The target is the putative exodeoxyribonuclease 8 PDDEXK-like domain-containing protein from Micromonospora.

Target sequence: MTTTTVLEVTEPGIHPDMPEDVYHRDPVPGGSLSSSGARKLLETCPARFDYERRNPPPSRDEFDLGKAFHTKVLGTGAETVVCDFRDWKTKPAQEAKKAAYAAGKVPLLAHQAADVDAMTDAVRSHPIAGALLSKGDVEQSLFWTDDRTGIWRRARLDLLRTDAIVDLKSCESADGEHVAKAIARYGYHAQADFYLEGARALGLGELPFLFVFVEKRPPHLIHVVQLGPDELAAGRHLNNRAIDRFAECQRTGVWPGYADDITTISLPPYALRNLEY

Starting minibinder: MTKEEKKEKKQDVVLIKLLLNIAYDEGKIDEDEFEDLKEEIKKNSKDDYKSLKKIKKLILDFIKKAKKS

Nothing here has been tested at the bench: all structures and all changes in binding come from computation.

Problem: In the binder's first helix, K7 touches target P229, L15 touches target Q226, and L18 nestles among target L132, D163, A164 and L210. What do K7->R, L15->D and L18->Y do to the starting design, our initial reference?

Solution: Predicted affinity falls sharply, and the mutant has no reliable placement. A charge at 15 and a bulky ring at 18 may both suit this partly hydrophobic surface poorly.

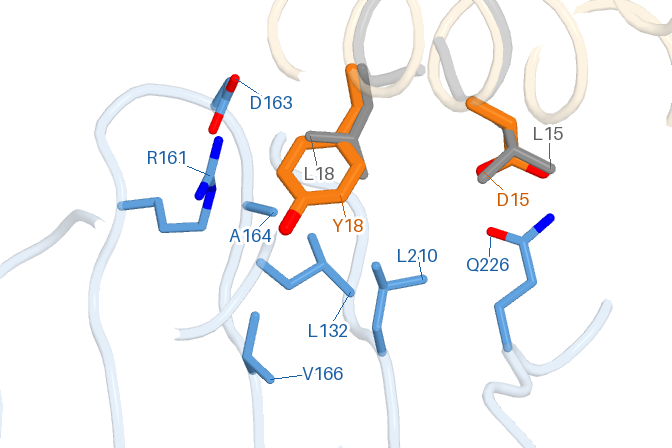
L18->Y and L15->D overlaid on the reference pose near target L132, D163, L210 and Q226, with old side chains gray, new ones orange and target residues blue. Throughout, dashed lines are the polar contacts of just the one model drawn; the text counts only contacts that most of the models share.

Problem: Binder E8 rests on target P229, while binder Q11 meets target Q226 and hydrogen-bonds to the target's L227 backbone. How do E8->A and Q11->N fare alongside L18->V?

Solution: Predicted affinity falls. Binder A8 makes no lasting contact, N11 only grazes the target's loop, and V18 retains just target D163. Asparagine is probably too short to make glutamine's hydrogen bond.

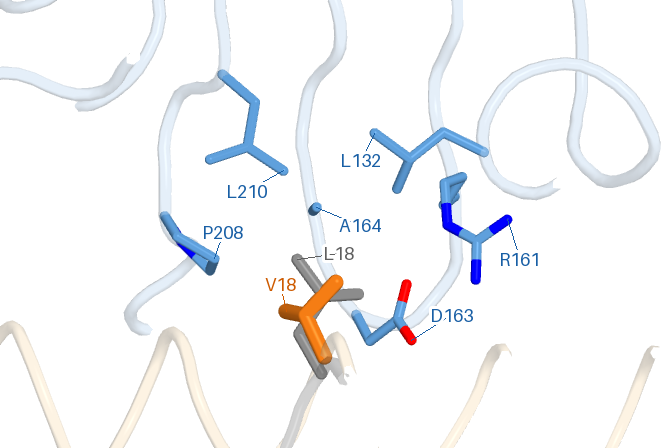
L18->V beside target L132, D163, A164 and L210.

Problem: Farther along the first helix, binder I22 lies against target L132, and binder E26 touches target A131 and hydrogen-bonds to target S134. What follows from L15->K, I22->P and E26->T?

Solution: There is a steep fall in predicted affinity, with no dependable pose. Proline likely disrupts the helix, though the charge at 15 or the shorter side chain at 26 could contribute.

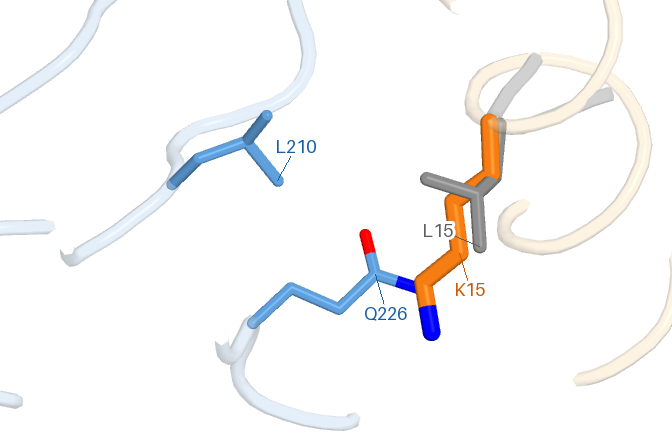
L15->K overlaid on the reference pose near target L210 and Q226.

Problem: Binder E8 and V14 contact target P229 and P208 respectively, and I63, in the third helix, contacts target P127. How does a mutant with E8->W, V14->I and I63->T compare?

Solution: Its predicted affinity falls. Binder W8 covers target G228 and P229, and I14 keeps target P208, but T63 loses its hold on the target. Giving up that hydrophobic contact may outweigh anything tryptophan adds.

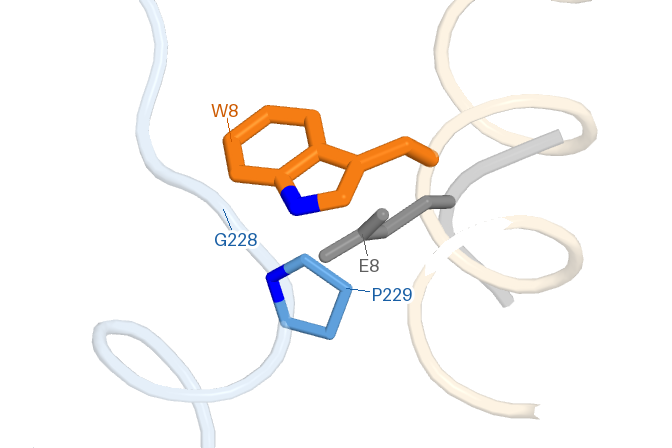
E8->W beside target G228 and P229.

Problem: Binder V14 sits on target P208, L18 occupies the patch around target L132, and K43, in the second helix, has no regular partner on the target. What comes of V14->N, L18->A and K43->E?

Solution: Together they make predicted affinity fall. Binder N14 merely brushes target E206 and P208, A18 touches only target D163, and E43 remains uninvolved. A polar amide is plausibly a poor partner for the proline ring.

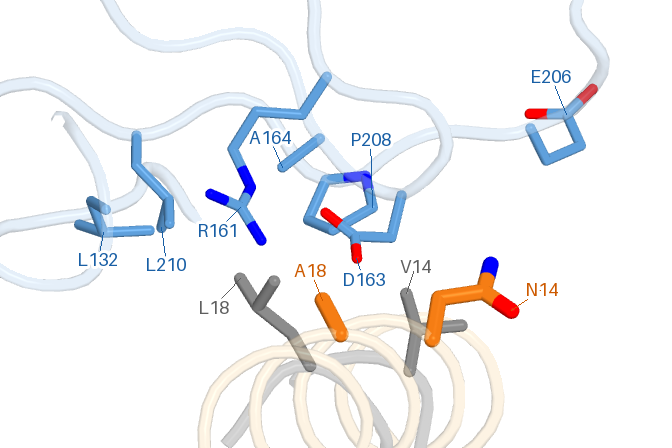
L18->A and V14->N near target L132, D163, E206 and P208.

Problem: Near the start of the first helix, binder E4 has no stable target contact and K7 leans on target P229. What happens with E4->K, K7->A and L18->A?

Solution: Predicted affinity rises, and this mutant becomes the reference, carrying all three edits forward. Binder K4 forms a salt bridge with target D230, A7 keeps target P229, and A18 meets target D163 and P208. Swapping an acid for a base near D230 is a likely benefit. Since L18->A also appears in the previous mutant, its own value is unclear.

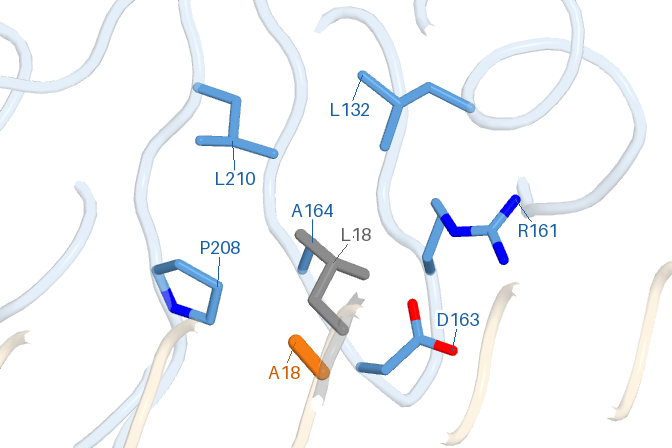
L18->A among target L132, D163, P208 and L210.

Problem: Binder A7 touches target P229, Q11 lies along the target's Q226 to P229 loop, and E26 hydrogen-bonds to target S134. What is the effect of A7->V, Q11->R and E26->V?

Solution: Predicted affinity falls a long way. Binder V7 keeps target P229, but R11 trades the L227 backbone bond for one to target L207, pairing with target E206 while approaching the like-charged target R200. Binder V26 retains target A131 but cannot bond to S134. The new bonds apparently fail to repay those lost.

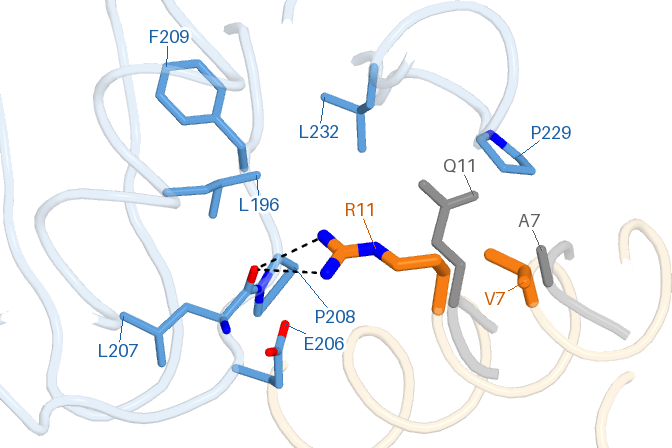
Q11->R and A7->V near target E206, L207 and P229.

Problem: In this reference, binder A7 contacts target P229, I22 contacts target R161, and third-helix L60 contacts target I128. Where do A7->R, I22->T and L60->I lead?

Solution: They lead to a fall in predicted affinity. Binder R7 adds a salt bridge to target D230, T22 touches target A131 and hydrogen-bonds to target R161, and I60 stays on target I128. These contacts do not explain the decline.

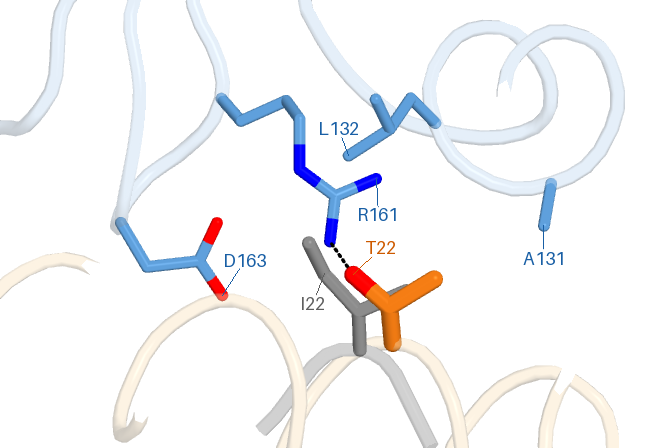
I22->T near target A131, L132 and R161.

Problem: Binder V14 rests against target E206, L207 and P208, A18 against target D163 and P208, and third-helix K64 against target P127. How do V14->L, A18->K and K64->L perform?

Solution: Predicted affinity falls heavily, and no convincing pose emerges. Lysine might pair with D163, but its length may crowd the site at 18; the other edits cannot be excluded.

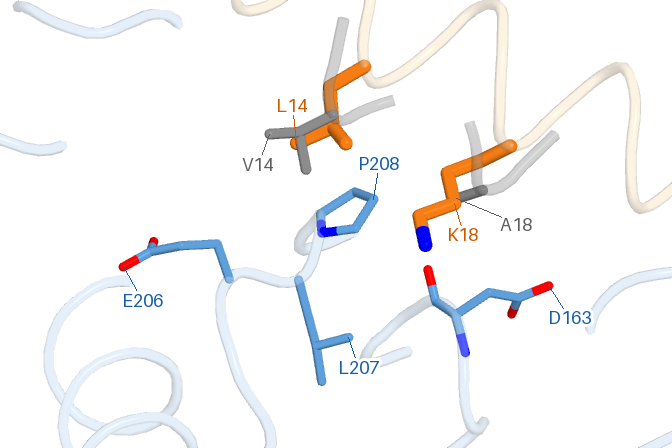
A18->K and V14->L near target D163, E206 and P208.

Problem: Binder K4 pairs with target D230, V14 lies on the loop around target P208, and K64 meets target P127. What about K4->I, V14->A and K64->P?

Solution: A large fall in predicted affinity results. Binder I4 loses the salt bridge, and A14 scarcely reaches target E206 and P208. Binder P64 still touches target P127 but may distort the third helix.

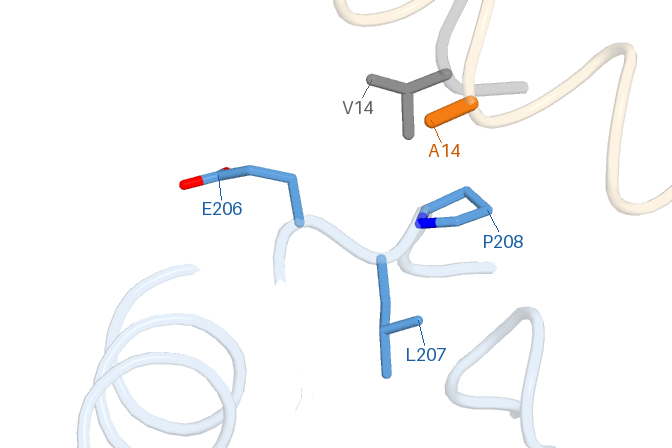
V14->A beside target E206, L207 and P208.

Problem: Binder Q11 bonds to the target's L227 backbone, L15 now touches target P208, and K64 touches target P127. What do Q11->A, L15->F and K64->P bring?

Solution: Predicted affinity falls steeply, leaving the binder's position uncertain. Alanine cannot make the side-chain hydrogen bond, phenylalanine may crowd the interface, and proline may strain its helix.

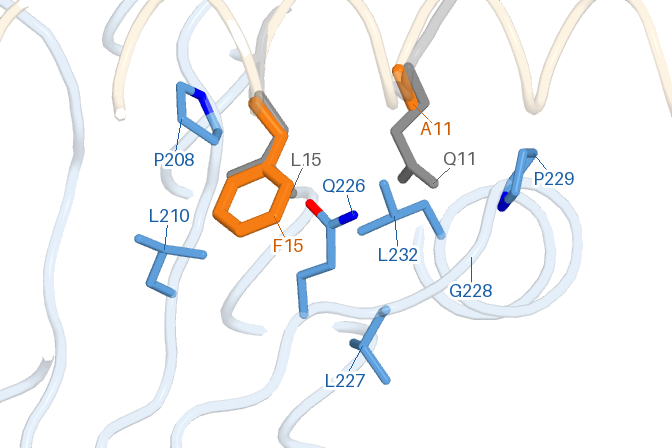
Q11->A and L15->F overlaid on the reference pose near target P208, Q226 and L227.

Problem: Binder V14 contacts target E206, L207 and P208, D25 sits near the like-charged target D163, and E26 meets target A131 and S134. How do V14->L, D25->E and E26->Q play out?

Solution: With these edits predicted affinity rises, and all three pass into the new reference. Binder L14 covers target E206 and P208, while Q26 preserves the A131 contact and S134 hydrogen bond. Binder E25, though still near D163, touches target K135 and forms a salt bridge with target R161, so its extra reach may help. Leucine at 14 is evidently acceptable here, suggesting that the earlier V14->L mutant suffered from its other edits.

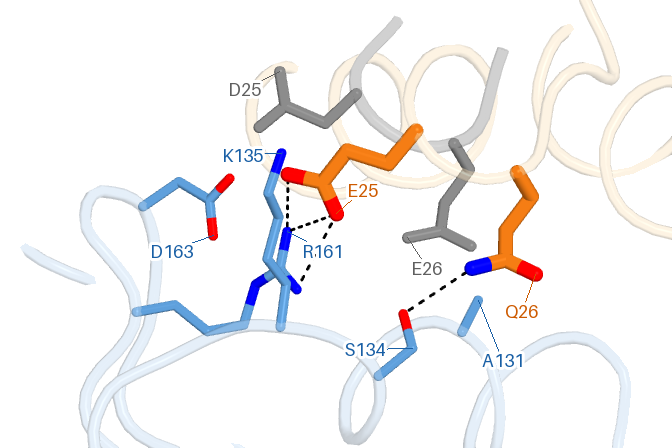
D25->E and E26->Q near target S134, K135, R161 and D163.

Problem: Binder A7 rests on target P229, L15 now on target L210, and E25 beside target K135 and R161. What changes with A7->I, L15->M and E25->L?

Solution: Predicted affinity falls markedly, and no trustworthy pose remains. Leucine cannot keep the salt bridge to R161, a plausible cost, though the edits at 7 and 15 may share responsibility.

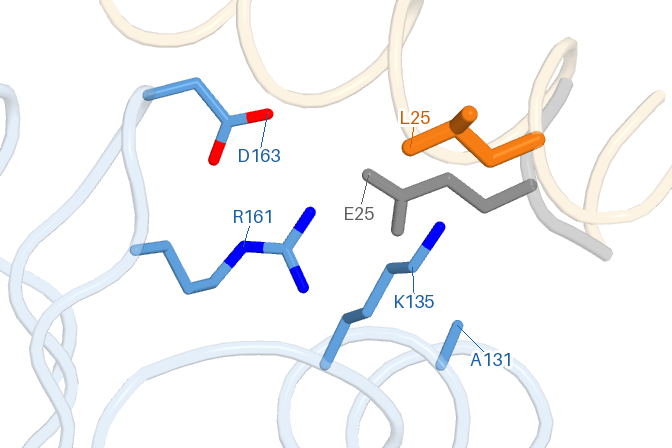
E25->L near target K135, R161 and D163.

Problem: Binder E8 touches target P229, Q11 bonds to the target's L227 backbone, and L15 touches target L210. What results from E8->W, Q11->W and L15->S?

Solution: Predicted affinity falls. Binder W8 lies on target G228 and P229, W11 meets target L196, G228 and L232, and S15 hydrogen-bonds to target Q226. The added bulk seems not to compensate for losing the backbone bond and leucine's hydrophobic contact.

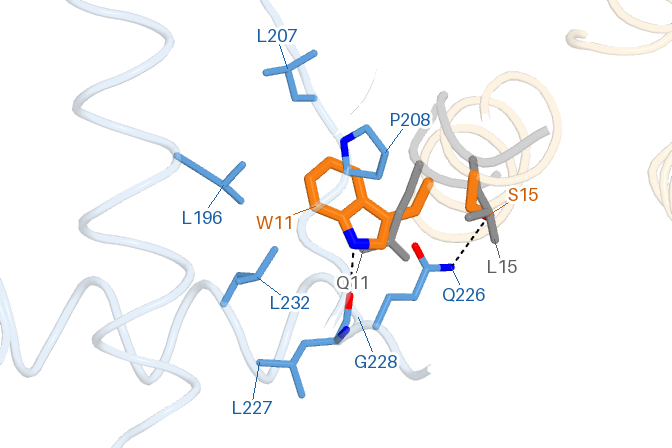
Q11->W and L15->S near target L196, Q226, G228 and L232.

The best design overall carries E4->K, K7->A, V14->L, L18->A, D25->E and E26->Q. Its modelled interface is confident, and its predicted affinity is far above that of the start.

Final sequence: MTKKEKAEKKQDVLLIKALLNIAYEQGKIDEDEFEDLKEEIKKNSKDDYKSLKKIKKLILDFIKKAKKS

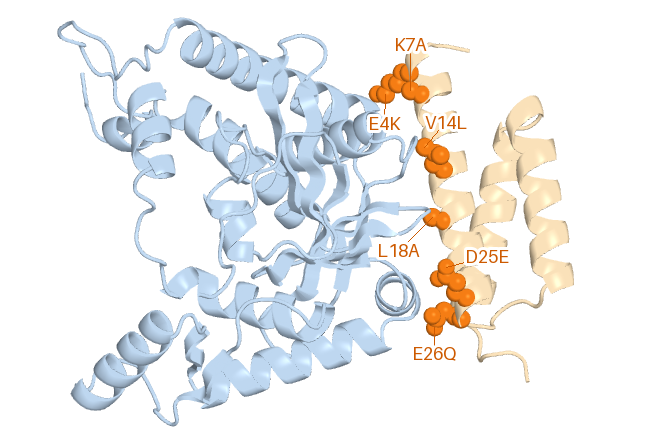
The whole final complex, with the target pale blue, the binder pale orange and side chains that differ from the start as orange spheres.

Edits always come in groups, so preferences at single positions are inferences. The predictions favor an interface carried by the binder's first helix, with a positive charge at 4 for target D230, glutamine at 11 for the target's L227 backbone, and glutamate at 25 for target R161. Binder N21 hydrogen-bonds to target D163, and position 26 suits a long polar side chain that reaches target S134.

Between these polar contacts, they favor alanine at binder positions 7 and 18, leucine at 14 and 15 for target P208 and L210, and isoleucine at 22 for target A131 and L132. In the third helix, hydrophobic binder L60 and I63 cover target I128 and P127. They disfavor mutants that put proline in a helix, replace binder Q11 or L15, put a long or bulky side chain at 18, or remove the salt bridges at 4 and 25.